# Designing a minibinder for a Myxococcales peptidylprolyl isomerase

The starting design is a 65-residue minibinder that lays a strand and a loop against its target, a peptidylprolyl isomerase from Myxococcales. All structures and binding outcomes here are computer predictions, not measurements.

Starting binder: MKNMKKYLLYFKNGGKETKIPGLVESDKDKDEITDEEIKEMVRSSILIPPDYDFDVDDVELKEVN

Target: MSERLRDAAIALGVAFGLGGCVLSTHTPPGTPPDVPEPPPATPVAEEDTGPRTIRARHVLVSFAGGTRAASYVTRTREEAYARASEIREQILAGEDFAEIAREYSDDRGSAQVGGELGEFKRNQMVKPFADAAFALEPGGVSEVIESEFGFHVIQRTE

A model of the two together, with the target as the first chain:
Amino acid sequence: MSERLRDAAIALGVAFGLGGCVLSTHTPPGTPPDVPEPPPATPVAEEDTGPRTIRARHVLVSFAGGTRAASYVTRTREEAYARASEIREQILAGEDFAEIAREYSDDRGSAQVGGELGEFKRNQMVKPFADAAFALEPGGVSEVIESEFGFHVIQRTE
Amino acid sequence: MKNMKKYLLYFKNGGKETKIPGLVESDKDKDEITDEEIKEMVRSSILIPPDYDFDVDDVELKEVN
């Protein structure tokens, strides 16, 4: 999410108080609010807003010049995105994720185990990957996600 | 003459495992790989944040073919 859009969306979703009781960032004259604003959440112990761990697998499509791209990778960034998009369509059409990962993933380690990453906490993966993976429901397949390593198709399996 | 071995790396999470992405080669047996080498293997992987603080004793290596 862009910084400007995210700021507006955060303000829209929470700080704007979309018709809820939480909204008076300004007080009109002569109309005191009768409903107390709930106190802000205590920041002392940040609560996990989703599962502590998830289980997922992924396919990586890297491009020449991407971070840690293998020397055999010659595709451009645009070609990598197109290939990752095709892979995502194949997965959504019911093709075997593990076989696709084995054949096509540029993460050669997880490819040998069908793209499997096991269980992980949010802070064990780089932010763009973690954000996408933790937003999935079990069984869900992500959009094509870019990280500095290339493009990912992620499936949360638990 | 180099007998290169291939390893997968995992974080141990109290009985659950996180696969550290990548496939790592070494000419050493698992028990000969030093703590510093394990740290370098994790730091050179993909997906793991460079500032993720971990205990090297929580990294497990599993040899593959």

The binder's second strand pairs backbone to backbone with the target, E17 with target E119 and K19 with target L117. Binder residues 43 to 45 hydrogen-bond through their backbone to target R68. Just beyond them, the loop sets L47 among target M125, F129, F149 and H152, while binder P49 and Y52 lie around target Q124. Each round makes one or more swaps in the parent sequence, the best binder so far.

1. Binder I46 rests against target R68, D107 and F149, while its loop neighbor I48 only grazes target Q124, M125 and V126. Can I46Q/I48N be regarded as beneficial for engaging the target? No, it is predicted to be detrimental. No reliable bound structure emerges. Polar amides may suit this hydrophobic loop poorly, but neither swap can be blamed alone.

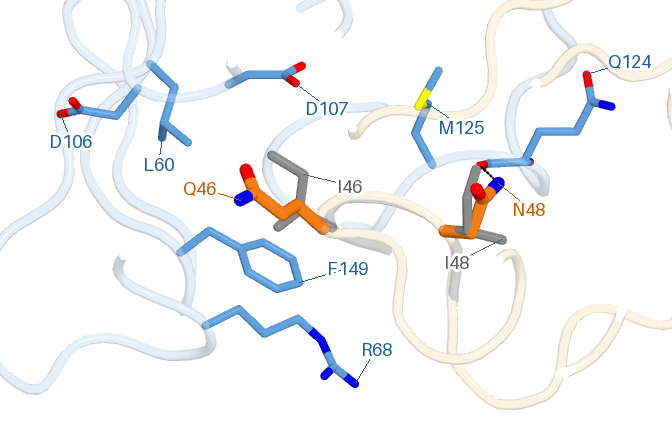
I46Q/I48N, with old side chains in gray, new ones in orange and target residues, including R68, D107 and F149, in blue. The close-ups each come from a single predicted structure, whose polar contacts are dashed; the text follows the consensus of the predictions, so the two can differ.

2. In the same loop, binder P49 lies against target Q124, M125 and V126. Should P49F be considered a downgrade from the parent sequence? Yes, a predicted downgrade. The binder's placement becomes uncertain, perhaps because phenylalanine is too bulky or because the loop needs proline's rigidity.

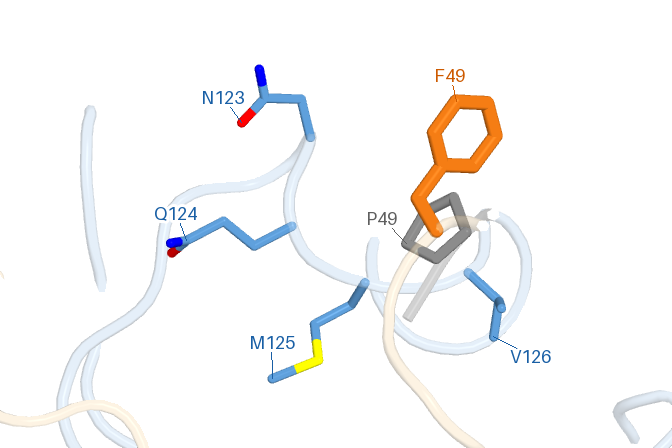
P49F beside target N123, Q124, M125 and V126.

3. Binder E17, on the second strand, shares a backbone hydrogen bond with target E119. After E17N, does the binder bind more or less avidly? Apparently neither; predicted binding looks unchanged, and the swap is not kept. Asparagine makes the same bond, which suggests that the backbone does the work here.

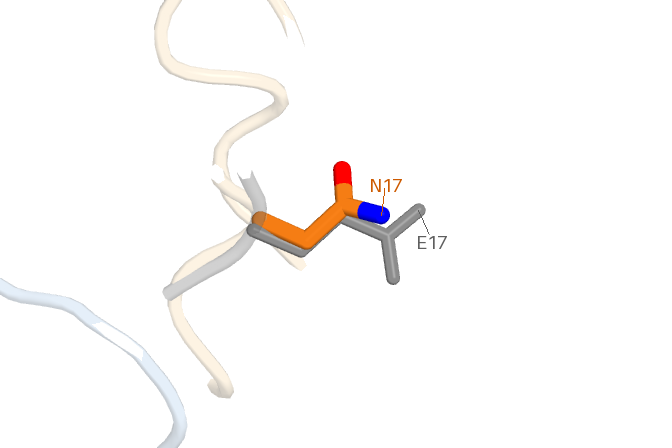
E17N, with no target residue near enough to be drawn.

4. Binder L47 nestles among target M125, F129, F149 and H152 and bonds to the backbone of V126, while binder P49 covers target residues 124 to 126. Can L47Y/P49N be counted as helpful? No, it is expected to harm binding. The complex cannot be modelled with confidence. Tyrosine may crowd the leucine site, or asparagine may loosen the loop.

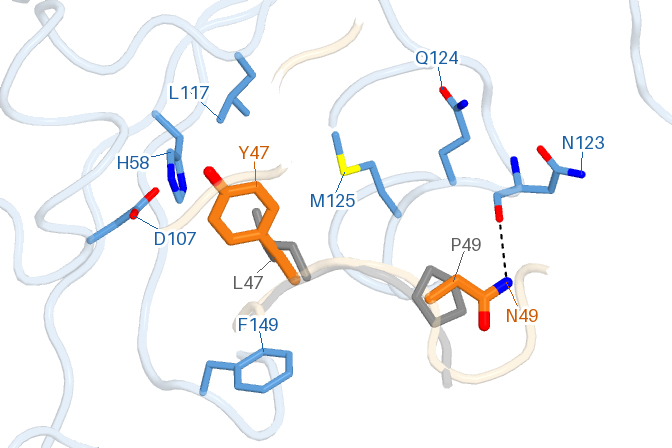
L47Y/P49N among target residues including H58, Q124, M125 and F149.

5. Binder I48 makes only glancing contact with target Q124, M125 and V126. Is I48Y a step down from the parent sequence? Yes, a step down in predicted binding. The variant has no dependable placement, so even a lightly engaged residue can matter, possibly by shaping the loop.

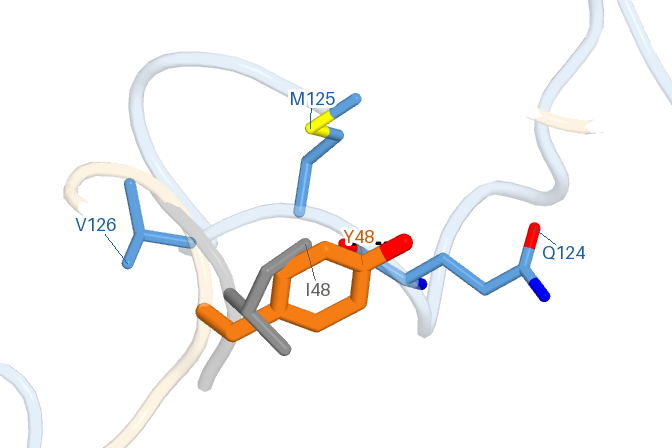
I48Y near target Q124, M125 and V126.

6. I48F gives that same lightly touching position an aromatic ring without a hydroxyl. Is binding more or less avid? Less avid, the prediction suggests, and again the bound arrangement is unresolved. Since both rings fare worse, size or shape is a likelier problem than tyrosine's polarity.

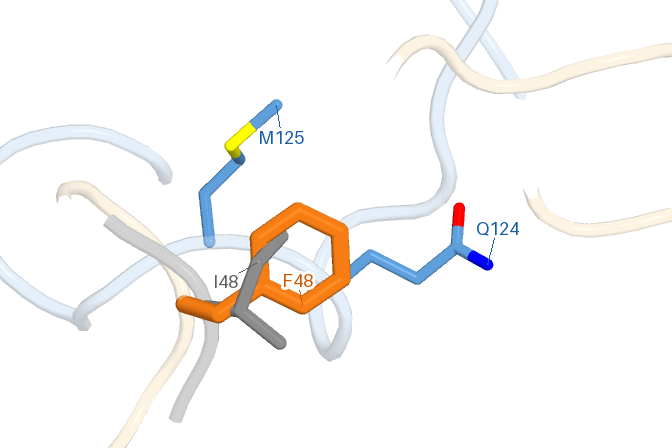
I48F near target Q124 and M125.

7. Binder S44, at the end of the first helix, hydrogen-bonds to target R68 through its backbone. Can S44N be regarded as beneficial? Yes, it is predicted to be, and it joins the parent sequence. N44 keeps that bond, while binder N13 loses its hydrogen bond to target Q124. These contacts do not explain the gain.

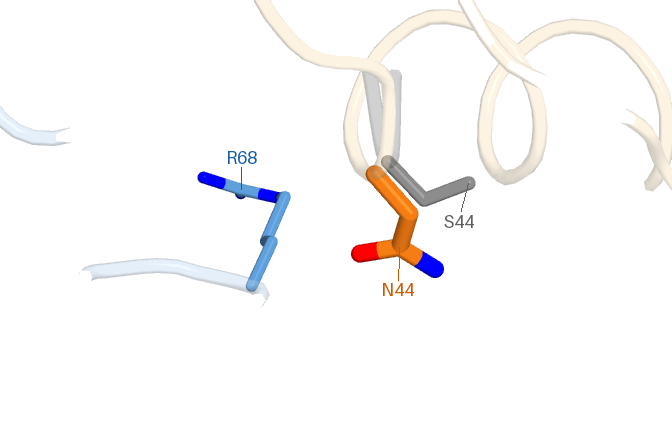
S44N beside target R68.

8. Binder P21, in the loop after the second strand, brushes target D107 and L117. Should P21E be considered a downgrade? Yes, a computed downgrade. Glutamate finds no lasting partner, and despite gains elsewhere, the backbone bonds from binder E17 to target E119 and binder G22 to target D107 disappear. Proline may keep this stretch aligned.

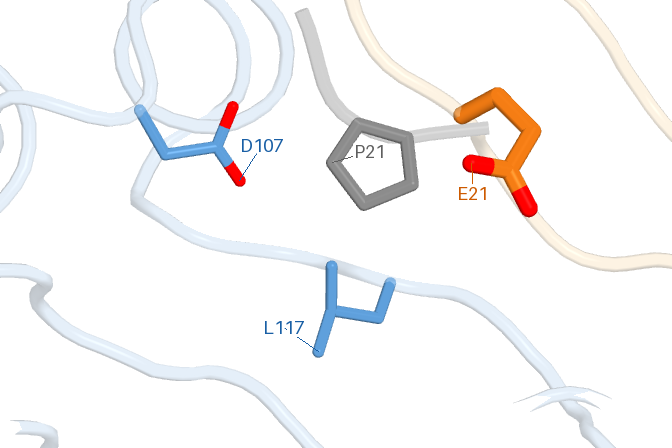
P21E near target D107 and L117.

9. The backbone of binder loop residue S45 bonds to target R68. After S45R, does the binder hold on more or less avidly? Less avidly, by prediction. R45 loses the bond and scarcely meets target R68, plausibly because the positive charges repel.

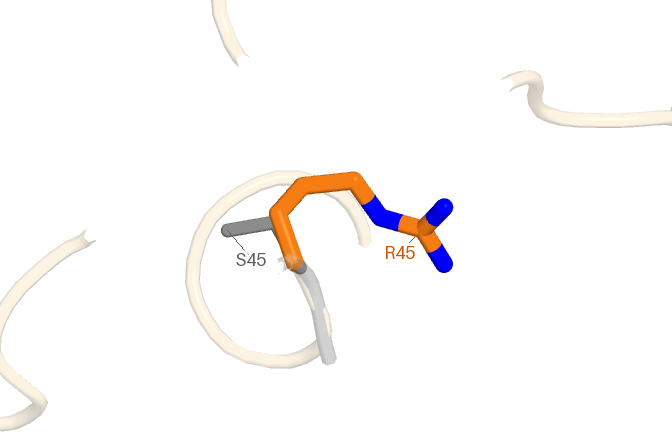
S45R, with no target residue within drawing range.

10. On the second strand, binder T18 bonds to the backbone of target E119 and touches F120; in the helix, the backbone of binder R43 bonds to target R68. Does T18Y/R43W benefit engagement? No, it is predicted to be severely detrimental. No trustworthy complex results. Tyrosine may not fit in threonine's space, though the tryptophan could also be responsible.

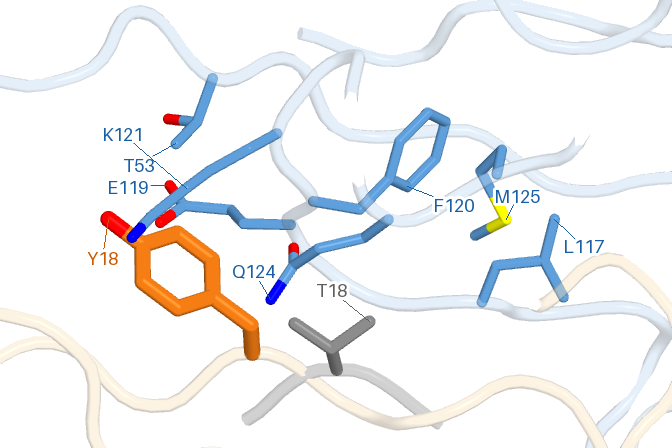
T18Y among target residues including E119, F120 and Q124.

11. Binder loop residue Y52 leans on target N123 and Q124 and hydrogen-bonds to the latter. Is Y52I a downgrade from the parent sequence? Yes, it is modelled as one. Isoleucine hardly reaches either residue, and binder E17 loses its backbone bond to target E119. Tyrosine's reach and hydroxyl probably both help.

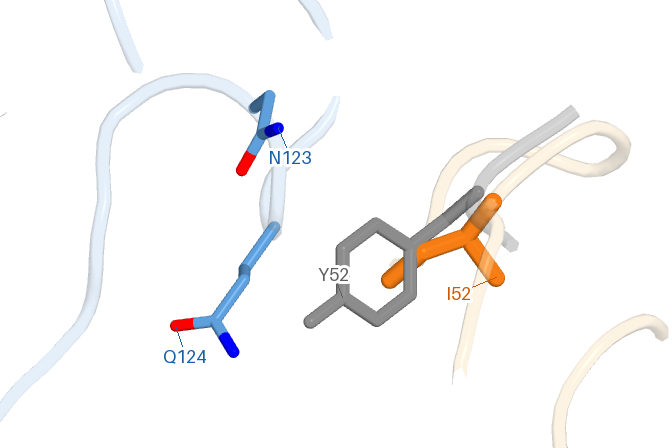
Y52I beside target N123 and Q124.

12. Binder N13, on the first strand, now only skims target Q124. After N13E, is the target bound more or less avidly? More avidly, according to the prediction, so the swap is carried forward with S44N. E13 hydrogen-bonds to target Q124, perhaps thanks to its greater length. Binder L8 also gains contact with target Q112, and binder K16 with target T53.

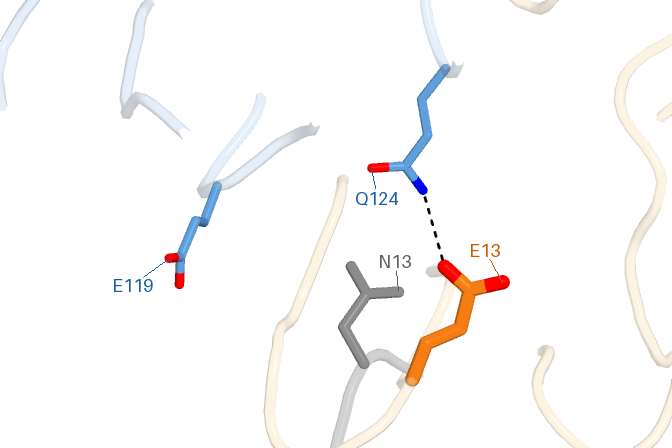
N13E near target E119 and Q124.

13. Binder loop residue L23 sits against Q112 in a target helix. Can L23A be seen as beneficial? No, the computed effect is detrimental. Alanine only grazes target G109 and Q112, and binder L8 also loses contact with Q112. The two leucines may support each other against this helix.

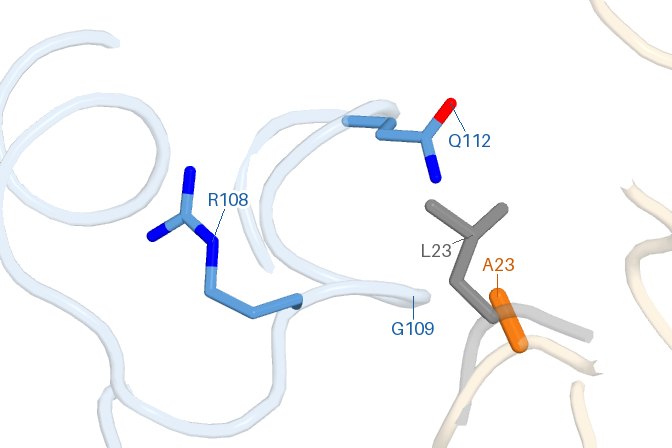
L23A near target R108, G109 and Q112.

14. Binder Y52 still contacts target N123 and hydrogen-bonds to Q124. Should Y52L be judged a downgrade? Yes, predicted binding falls. Leucine touches both residues but cannot form the hydrogen bond, and binder E13 loses its own bond to target Q124. Together with Y52I, this suggests that hydrophobic contact alone is not enough here.

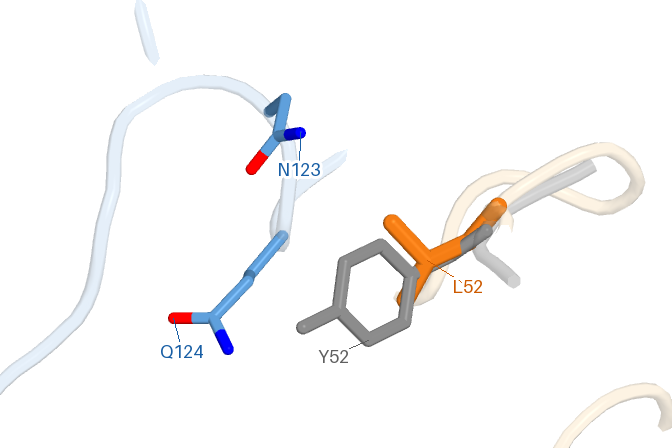
Y52L beside target N123 and Q124.

15. Binder T18 bonds to target E119 and touches F120, while binder I46 meets target R68, D107 and F149. After T18S/I46T, is binding more or less avid? Far less avid, as modelled. S18 keeps the bond but loses target F120, and T46 retains only target F149. Each swap removes nonpolar surface, a likely cost, though their shares cannot be separated.

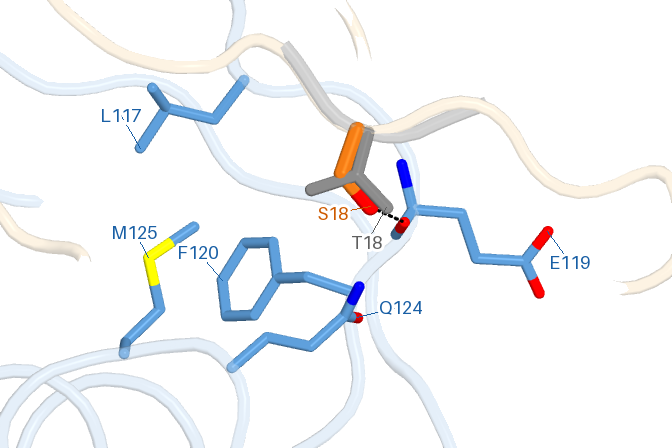
T18S among target residues including L117, E119 and F120.

16. Binder K16, on the second strand, lies along target T53 and E119 and bonds to Q124; binder I48 lightly meets target residues 124 to 126. Can K16T/I48S be regarded as helpful? No, it is predicted to be very harmful. The binder cannot be placed reliably. Losing I48 fits the earlier setbacks, but K16T may contribute.

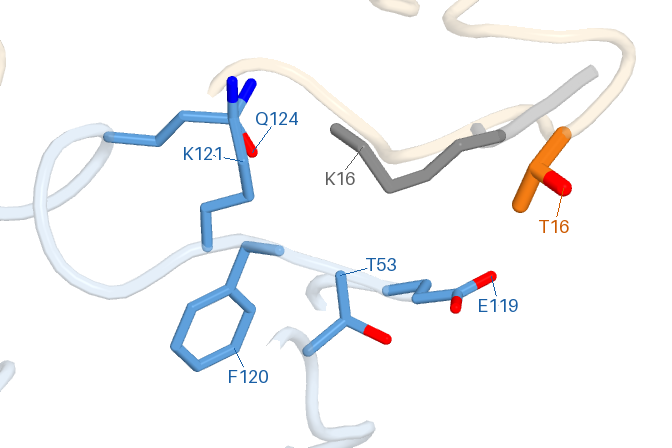
K16T laid onto the parent's pose, near target T53, E119 and Q124.

17. Binder E13 and Y52 both hydrogen-bond to target Q124, and the tyrosine also rests on target N123. Is E13S/Y52E a downgrade? Yes, a large one by prediction. With no credible bound structure the cause is uncertain, but shortening one side chain and removing the other's ring could undo the hold on target Q124.

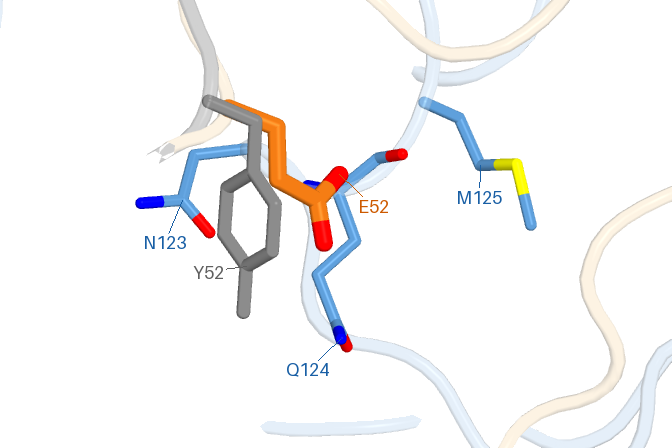
Y52E laid onto the parent's pose, near target N123, Q124 and M125.

18. Binder K16 contacts target T53, E119 and Q124, while binder K19 lies against target G109 and L117. After K16L/K19M, does the binder bind more or less avidly? More avidly, the prediction indicates, and both swaps are kept. L16 gives up the bond to target Q124 but holds T53 and E119. M19 keeps the lysine's contacts, including backbone pairing, and adds target S110, while binder T18 regains a hydrogen bond to target Q124. Nonpolar chains may fit these surfaces without the cost of partly burying a charge, though neither swap is tested alone.

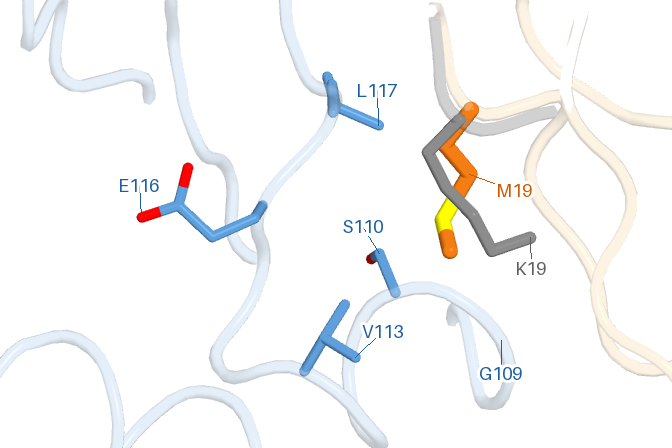
K19M among target residues including G109, S110 and L117.

19. Binder E13 bonds to target Q124, and binder P21 now rests against target L117. Can E13D/P21Q be regarded as beneficial? No, it is predicted to be strongly detrimental. D13 trades its bond for a salt bridge with target K121, and Q21 makes no stable contact. The backbone bonds from binder G22 to target D107 and binder S45 to target R68 vanish. The G22 loss echoes P21E, which hints at a role for proline without clearing E13D.

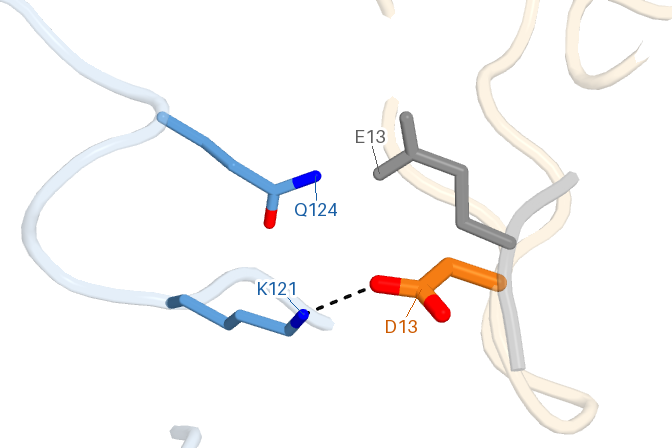
E13D near target K121 and Q124.

The best design comes from round 18, carries N13E/K16L/K19M/S44N, and is predicted to bind far better than the start, with a confidently modelled interface.

Final binder: MKNMKKYLLYFKEGGLETMIPGLVESDKDKDEITDEEIKEMVRNSILIPPDYDFDVDDVELKEVN

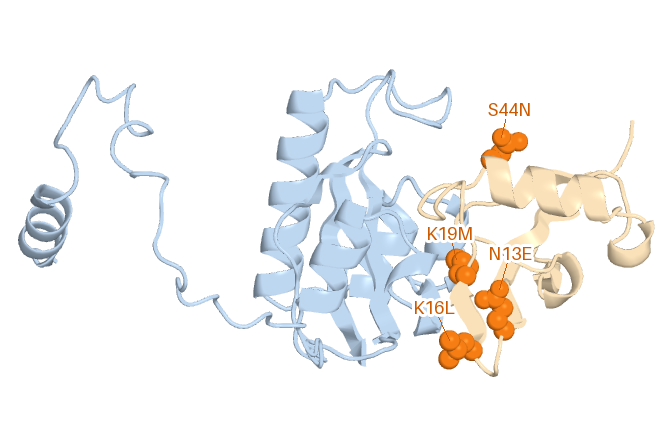
The final complex, with the target in pale blue, the binder in pale orange and side chains that differ from the start as orange spheres.

For this target, the predictions favor a hydrophobic binder loop with closely fitted side chains: isoleucine at 46 against target F149, leucine at 47 among target M125, F129, F149 and H152, isoleucine at 48 and proline at 49. Aromatic swaps at 48 and 49 fare worse on their own, whereas the evidence for 46 and 47, and against small polar residues in this loop, comes from paired swaps. Just before them, the backbone should stay bonded to target R68, with asparagine preferred to serine at 44 and arginine avoided at 45.

They also favor a strand paired with target L117 and E119. Binder position 17 tolerates asparagine, threonine at 18 offers both a hydroxyl and nonpolar contact, and leucine at 16 with methionine at 19 improves on the two lysines. Beyond the strand, proline is preferred at 21 and leucine at 23, which ends up against target R108.

Around target Q124, the predictions favor hydrogen-bonding partners, notably glutamate at binder position 13 and tyrosine at 52, where aliphatic replacements are best avoided. Light contact does not make a position free to change, since every variant that replaces binder P21 or I48 is predicted to bind less well.